A phenylalanine on a helix of the target, an archaeal flavodoxin-like domain-containing protein, gave this binding site its character. With nearby tryptophan, isoleucine and valine residues it formed a hydrophobic patch, next to a more polar loop and the start of another helix. The binder was a helical minibinder of 75 residues. Every structure here, and every gain, loss or tie in binding, was estimated by computation rather than measured.

Target sequence: MKILIAYYSETGNTKQVAEAIYEEASRDHDVELVELQDVSIDALSNSQLVFLGTPCHDADLAKSLKRFLAILPENPDFILAGFFTHAVYMPEETSRRKELYEKWAGKCVSSFERVCQEKSIKLLGYFHCCGSPSPPIETFIHQVIITSAEEWKEYLSEIRKHPNFEDLQNAKDFARTIIRRSDHHRKQINPFPPRSLNL

Starting binder sequence: MAEYLALYLEIERRVLAGEISQAEFKREFDKLMSKIRRELPAGGDEQSHILWVLRQMYPASLRMAEEDARRRARQ

Folding the sequences together gives this model.
């Protein structure tokens, strides 16, 4: 299978996730890892599976990734999977953490889903994990999102560890799952000739 | 992004310290936003990100400045 992994990364968090996906997929497949601005039309048209990744900007995908999604063809032959990093909480822990995730990172999923639905692109799933905020972003989070001094102290000590080993292992597990789903989908599309009619 | 945030934090420090008024803080904020729009590629990831971040921080900084001014008035 020919696989393209394309990403935008501002501070390296998303790059680490992309590299983990690349390492796992490259074990058994022909994989190209590129920065988003360097994606060629030939690489895209020759790919059977495409992973697209970005940090969360403005509670949503980065602008360059949103622009890239907007120019994708309708009904392409490739299958898509998304990934993103953010500096809020994972949403599974508490209702408060879920609310903060949805407010400050929540549009990432809906943006992938919306574009794929509009263009009839097969989206097999998405992965996300926490990433370390840069010092400017730490200041922003402290002033605007996590304003309690007690919560800030606990958050900061934990968030600076991400993406950690477990996150990158989970990214590799995601890559294996998506590859398996891609293979299953391809077999369902082509197990026998379409009966659209005997033309 | 670090350079522009450092400029913002300096004008914030001055308004929180009472060295500039809230009206002066607004003028300096608008100048910084215009500087960012001129200096970073229009529609680029960096420009969009820093502009959005500062737009979120500005009302929080105003609330902090108002609170500090009330605290000083109670002294």
């Amino acid at each position: 299978m020919k696989i393209l992994i394309a990403y935008y990364s501002e501070t390296g968090n998303t790059k680490q996730v992309a590299e983990a996906i690349y390492e796992e997929a490259s074990r058994d497949h022909d994989v190209e890892l590129v920065e988003l601005q360097d994606v060629s039309i030939d690489a895209l048209s020759n790919s059977q599976l495409v992973f697209l990744g970005t940090p969360c900007h403005d509670a949503d995908l980065a602008k360059s990734l949103k622009r890239f999604l907007a120019i994708l063809p309708e009904n392409p032959d490739f299958i898509l999977a998304g990934f993103f990093t953010h500096a809020v909480y994972m949403p599974e822990e508490t209702s408060r953490r879920k609310e903060l995730y949805e407010k400050w990172a929540g549009k990432c999923v809906s943006s992938f889903e919306r574009v794929c639905q509009e263009k009839s692109i097969k989206l097999l799933g998405y992965f996300h994990c926490c990433g370390s905020p840069s010092p400017p972003i730490e200041t922003f989070i402290h002033q605007v999102i996590i304003t309690s001094a007690e919560e800030w102290k606990e958050y900061l000590s934990e968030i600076r560890k991400h993406p950690n080993f477990e996150d990158l292992q989970n990214a590799k597990d995601f890559a294996r799952t998506i590859i398996r789903r891609s293979d299953h989908h391809r077999k369902q599309i082509n197990p026998f000739p379409p009966r659209s009619l005997n033309l | 992004m670090a350079e522009y945030l450092a400029l913002y934090l300096e004008i914030e420090r001055r308004v929180l310290a009472g060295e500039i008024s809230q009206a002066e803080f607004k003028r300096e904020f608008d100048k910084l936003m215009s500087k960012i729009r001129r200096e970073l590629p229009a529609g680029g990831d960096e420009q969009s990100h820093i502009l959005w971040v500062l737009r979120q921080m500005y009302p929080a900084s105003l609330r902090m400045a108002e609170e500090d001014a009330r605290r000083r008035a109670r002294q």

The binder's first helix lay against target Pro136, Ile137, Thr139 and Gln143. Its third helix ran from target Lys63 and Ser64 to that phenylalanine, Phe140. Each variant was made from, and compared with, the parent sequence, meaning the best design up to that point.

## Variant 1: positions 49 and 52

Incorporating p.His49Arg and p.Trp52Phe was predicted to reduce affinity sharply. In the binder's third helix, His49 had rested against target His57 and Ile137, and Trp52 against target Asp58, Trp104 and Phe140. The variant could not be placed reliably on the target, so its contacts were unknown, and this pairing alone could not apportion the loss.

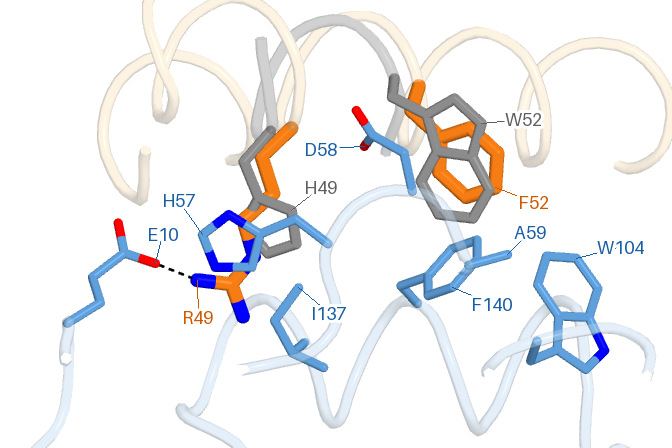
The changes p.His49Arg and p.Trp52Phe near target His57, Trp104, Ile137 and Phe140, with old side chains gray, new ones orange and target residues blue. Dashes in these pictures mark polar contacts in a single prediction; the text counts only contacts that most of the models share.

## Variant 2: position 49

Here is what p.His49Ile did to this binder: it greatly lowered predicted affinity. No dependable bound arrangement emerged. Isoleucine is hydrophobic and branched, so it probably could not replace a flat, polar ring between target His57 and Ile137.

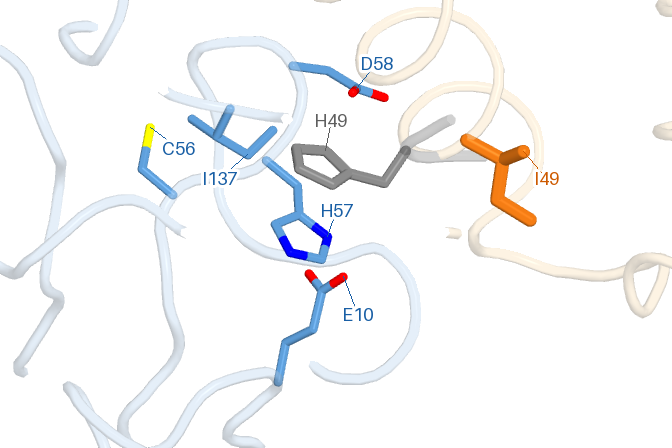
The p.His49Ile variant laid onto the parent's pose, with target Glu10, His57 and Ile137.

## Variant 3: position 45

On the matter of p.Asp45Glu, modelled binding suffered badly. Binder Asp45, early in the third helix, had touched target Tyr8 and hydrogen-bonded to the backbone of target Lys63 and Ser64 and to the Ser64 side chain. A carboxylate suits the exposed backbone amides at the start of a helix. Glutamate kept the charge yet left the docking uncertain, suggesting that its extra length mattered.

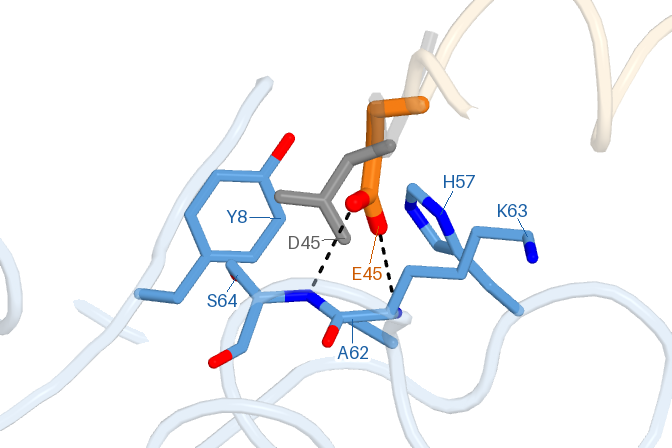
The change p.Asp45Glu beside target Tyr8, Lys63 and Ser64.

## Variant 4: position 45

The computed effect of p.Asp45Val on binding was a large decrease. Valine is close to aspartate in size, but its side chain cannot accept hydrogen bonds from target Lys63 and Ser64. That was a plausible cause, although there was no trustworthy complex to inspect.

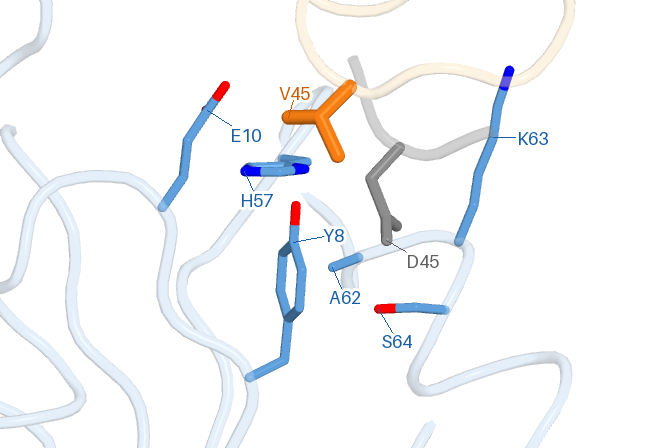
The change p.Asp45Val with target Tyr8, Glu10, Lys63 and Ser64.

## Variant 5: positions 12 and 45

Introducing p.Glu12Ser with p.Asp45Pro was predicted to cut affinity severely, and the binder's placement became unclear. Glu12, in its first helix, had hydrogen-bonded to target Gln143, which serine might be too short to reach. Proline removed the carboxylate facing target Ser64 and constrained the backbone. Either change could have contributed.

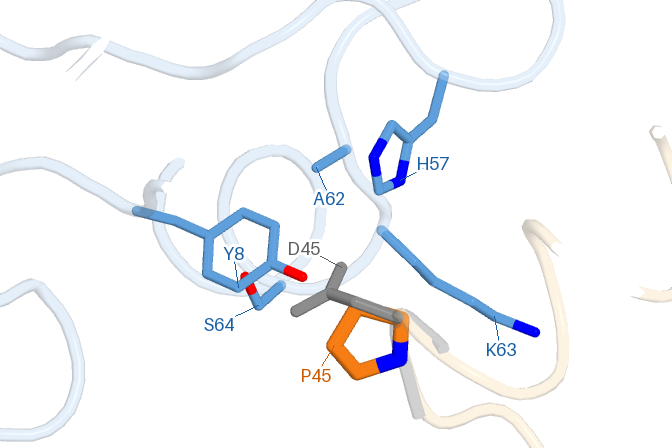
The change p.Asp45Pro, laid onto the parent's pose, near target Tyr8, Lys63 and Ser64.

## Variant 6: position 45

What p.Asp45Tyr did was lower expected affinity by a wide margin. Its new contacts could not be established. A bulky, neutral ring probably fitted poorly where the small aspartate had tucked between target Tyr8 and Ser64.

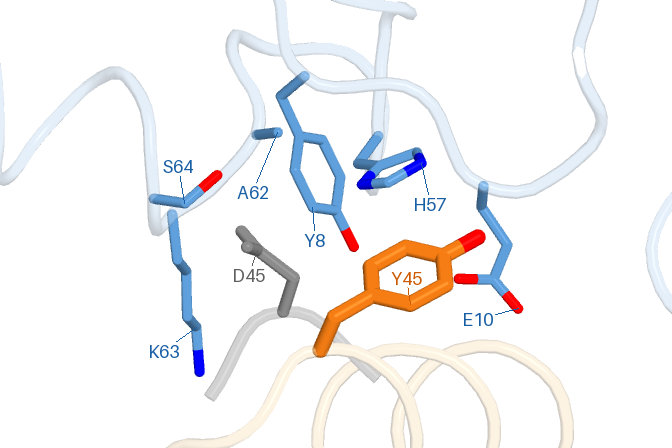
The change p.Asp45Tyr among target Tyr8, His57, Lys63 and Ser64.

## Variant 7: position 5

As for p.Leu5Pro, predicted binding suffered heavily. Binder Leu5 had lain against target Pro136 and Thr139, whereas the variant had no convincing bound position. Proline lacks the amide hydrogen that a helix uses, so it may have distorted the first helix as well as shortening the side chain.

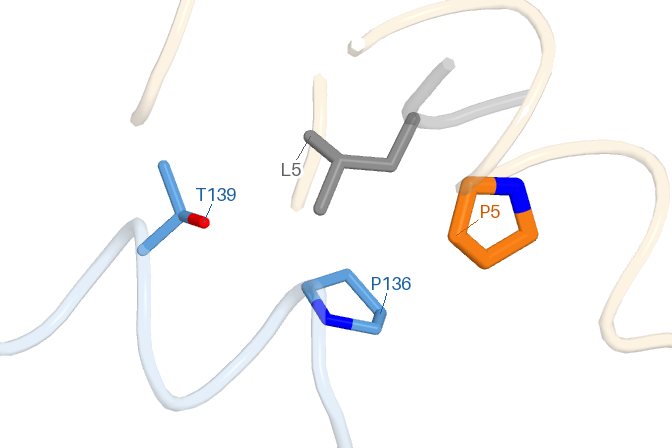
The change p.Leu5Pro opposite target Pro136 and Thr139.

## Variant 8: position 45

For p.Asp45Thr, the estimated shift in binding was a steep decrease, with the interface left unresolved. Threonine can form hydrogen bonds, but a neutral hydroxyl on a branched side chain was apparently no substitute for the carboxylate at target Lys63 and Ser64.

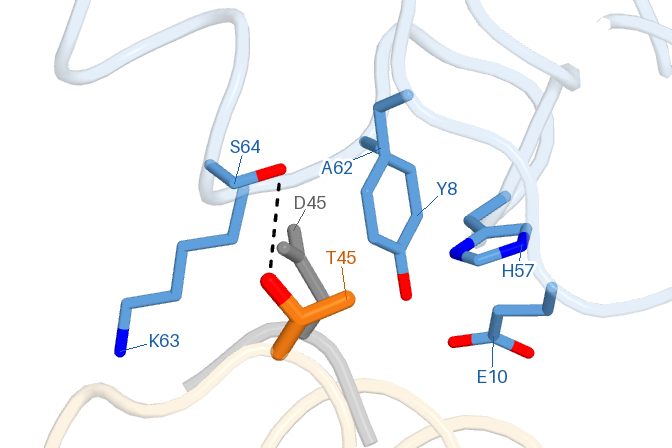
The change p.Asp45Thr next to target Tyr8, Lys63 and Ser64.

## Variant 9: positions 12 and 57

Incorporating p.Glu12Arg and p.Met57Val was expected to reduce affinity. Arginine reversed the charge facing target Gln143, while valine shortened a third-helix side chain that had reached target Phe140 and Val144. Lost hydrophobic contact was one possibility, but with paired changes and an uncertain complex, the cause stayed open.

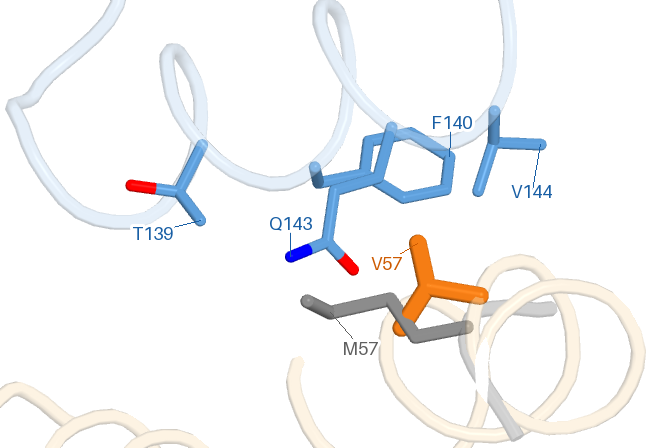
The change p.Met57Val, laid onto the parent's pose, with target Phe140, Gln143 and Val144.

## Variant 10: position 48

Here is what p.Ser48Arg did: it lowered computed affinity drastically. Ser48, in the binder's third helix, had hydrogen-bonded to target Lys63. No reliable placement was found with arginine, whose long, positive side chain may have crowded the interface or repelled that lysine.

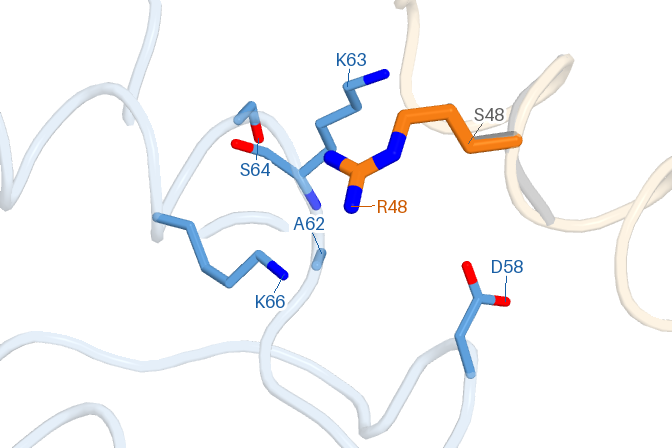
The p.Ser48Arg variant laid onto the parent's pose, near target Asp58, Lys63 and Lys66.

## Variant 11: position 9

On the matter of p.Leu9Ile, predicted binding was essentially unaffected. Leu9, in the binder's first helix, had leaned on target Thr139, which isoleucine only grazed. Binder Gln56 also lost contact with target Trp104. Neither loosening seemed to cost much, but the change offered no clear gain and was not kept.

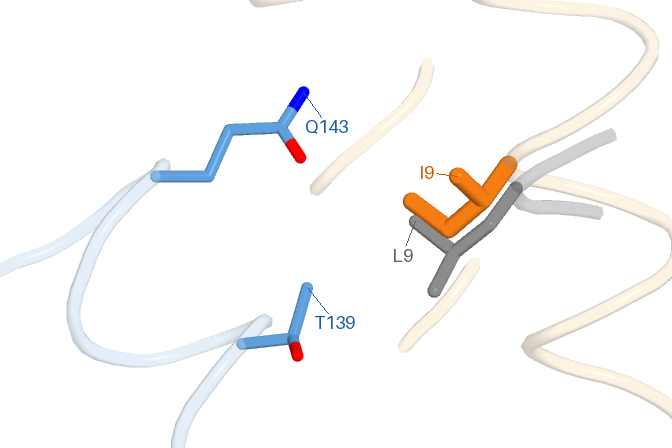
The change p.Leu9Ile alongside target Thr139 and Gln143.

## Variant 12: position 52

The modelled effect of p.Trp52Phe alone was a large decrease in binding, with no well-defined complex. Phenylalanine remained aromatic, but its smaller ring probably could not span target Asp58, Trp104 and Phe140 as tryptophan had. This half of variant 1 was therefore damaging even with binder His49 intact.

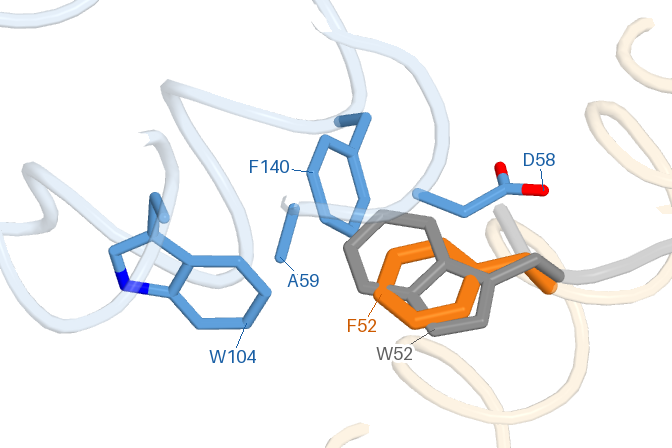
The change p.Trp52Phe with target Asp58, Ala59, Trp104 and Phe140.

## Variant 13: position 57

Introducing p.Met57Trp was predicted to reduce affinity greatly. The binder's flexible methionine had fitted against target Phe140 and Val144, while tryptophan yielded no credible docking. A large, rigid ring may have been too much for that space, however hydrophobic the surroundings.

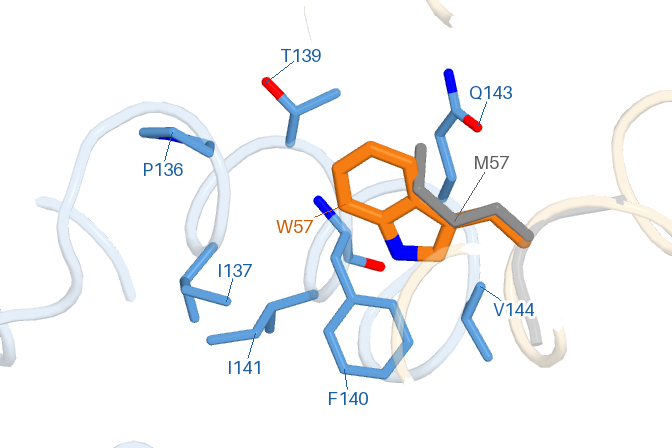
The p.Met57Trp variant laid onto the parent's pose, beside target Phe140, Gln143 and Val144.

## Variant 14: positions 43 and 45

Together, p.Gly43Ile and p.Asp45Ser lowered this binder's predicted affinity. Gly43, in a binder loop, had hydrogen-bonded through its backbone to target Arg67. Isoleucine might have restricted that loop, and serine removed the charge facing target Lys63 and Ser64. The new geometry was uncertain, and the two effects could not be separated.

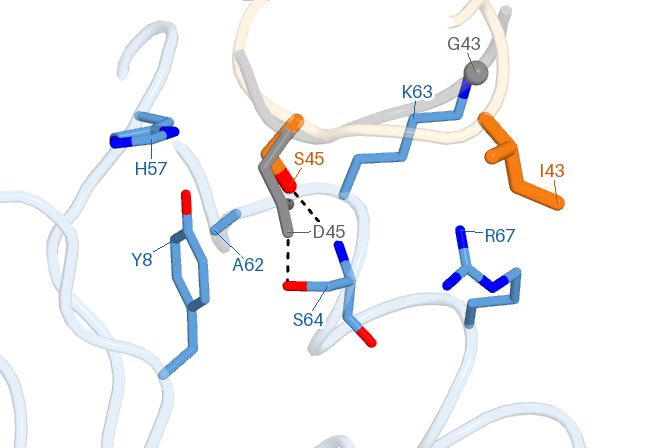
The changes p.Gly43Ile and p.Asp45Ser near target Tyr8, Lys63, Ser64 and Arg67.

## Variant 15: position 5

As for p.Leu5Met, modelled binding improved greatly. Leucine had contacted target Pro136 and Thr139, but methionine retained only Pro136, and binder Gln56 lost its contact with target Trp104. The contacts therefore did not explain the gain. An unbranched, helix-friendly side chain may simply have settled more comfortably against the proline ring. This variant became the parent sequence.

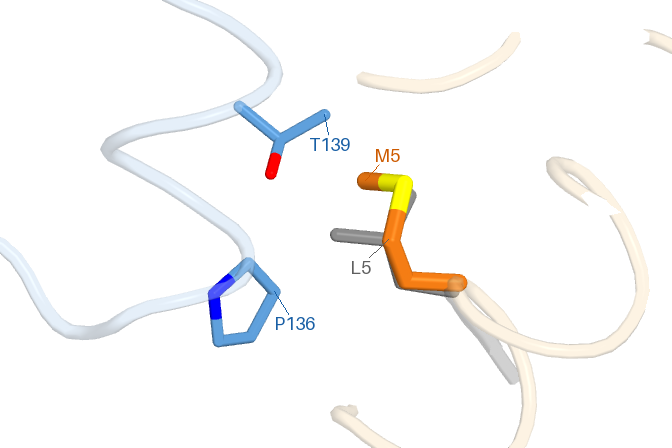
The change p.Leu5Met opposite target Pro136 and Thr139.

## Variant 16: position 57

For p.Met57His, the computed shift in binding was a large decrease. In the new parent sequence, binder Met57 lay against target Phe140 and Gln143; with histidine, the binder could not be positioned with any certainty. Like tryptophan, histidine replaced a pliable chain with a rigid ring, and its polarity may also have suited Phe140 poorly.

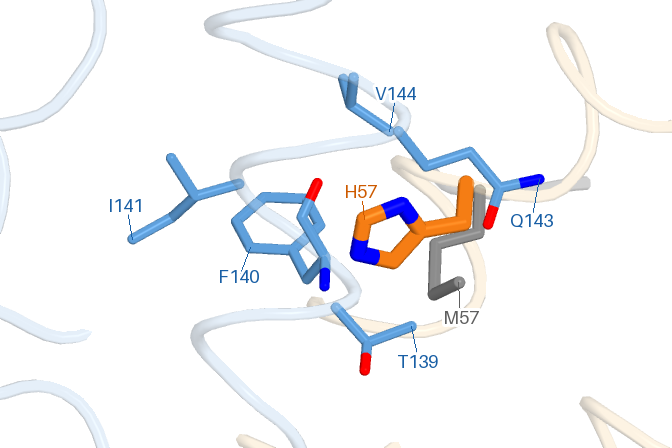
The p.Met57His variant laid onto the parent's pose, with target Phe140, Gln143 and Val144.

## Variant 17: positions 16 and 55

Incorporating p.Leu16Ile and p.Arg55Glu was predicted to boost affinity. Neither binder position, in the first and third helices respectively, touched the target consistently before or after, so direct contacts offered no explanation. Altered helix packing or a more negative surface might have helped, but neither change could be credited alone. Both joined Met5 in the parent sequence.

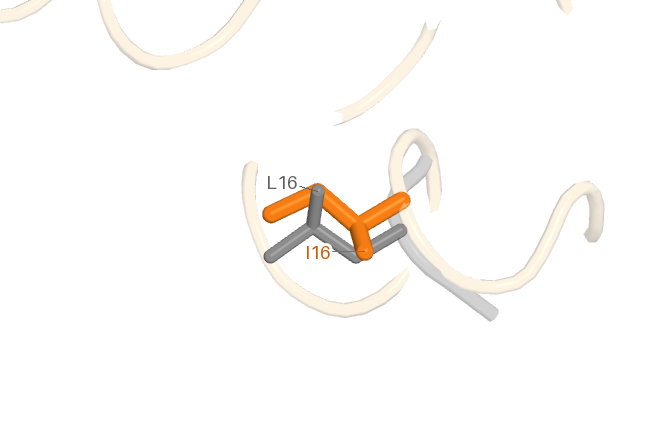
The change p.Leu16Ile, with no target residue close enough to be drawn.

## Variant 18: position 12

Here is what p.Glu12Gln did to this binder: it raised predicted affinity. Both side chains hydrogen-bonded to target Gln143. Glutamine has similar reach but is neutral and can donate as well as accept, which may have made it a better partner for another amide. The change was carried forward.

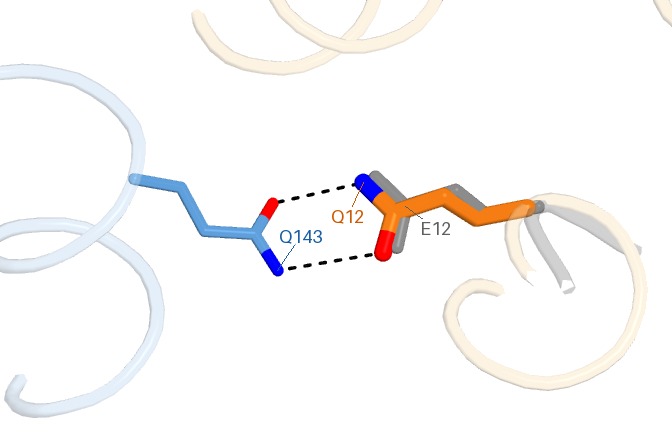
The change p.Glu12Gln facing target Gln143.

## What the target favored

The best design overall was variant 18, carrying p.Leu5Met, p.Glu12Gln, p.Leu16Ile and p.Arg55Glu. Its predicted binding was far better than that of the start, and its interface was modelled with confidence.

Final binder sequence: MAEYMALYLEIQRRVIAGEISQAEFKREFDKLMSKIRRELPAGGDEQSHILWVLEQMYPASLRMAEEDARRRARQ

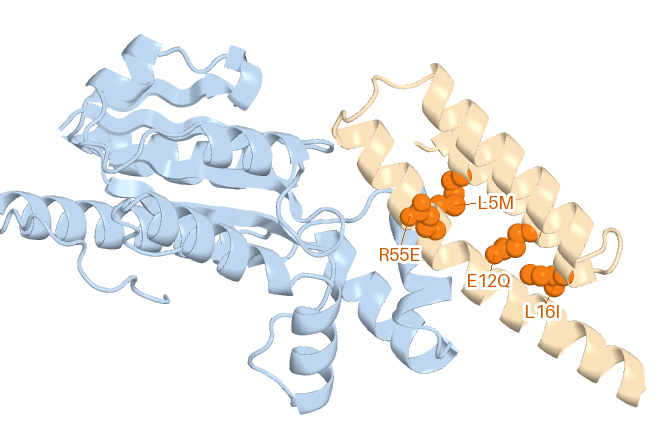
The whole final complex, with the target pale blue, the binder pale orange and side chains that differ from the start as orange spheres.

The predictions favored an interface carried by the binder's third helix. They preferred the short carboxylate of Asp45 at target Lys63 and Ser64, the small, polar Ser48 beside target Lys63, and the broad ring of Trp52 across target Asp58, Trp104 and Phe140. Binder His49 touched target Ile137 and, in the final model, hydrogen-bonded to target Glu10 and His57. Binder Val53, Gln56 and the flexible Met57 gathered around target Phe140.

On the binder's first helix, the predictions favored methionine at position 5 against target Pro136 and a neutral amide at 12 facing target Gln143, while accepting leucine or isoleucine at 9. Away from the contacts, binder Ile16 and Glu55 were favored as a pair.

The choices to avoid, by these predictions, were proline at binder position 5, a longer or uncharged side chain at 45, arginine at 48, isoleucine at 49, a smaller ring at 52 and rigid rings at 57.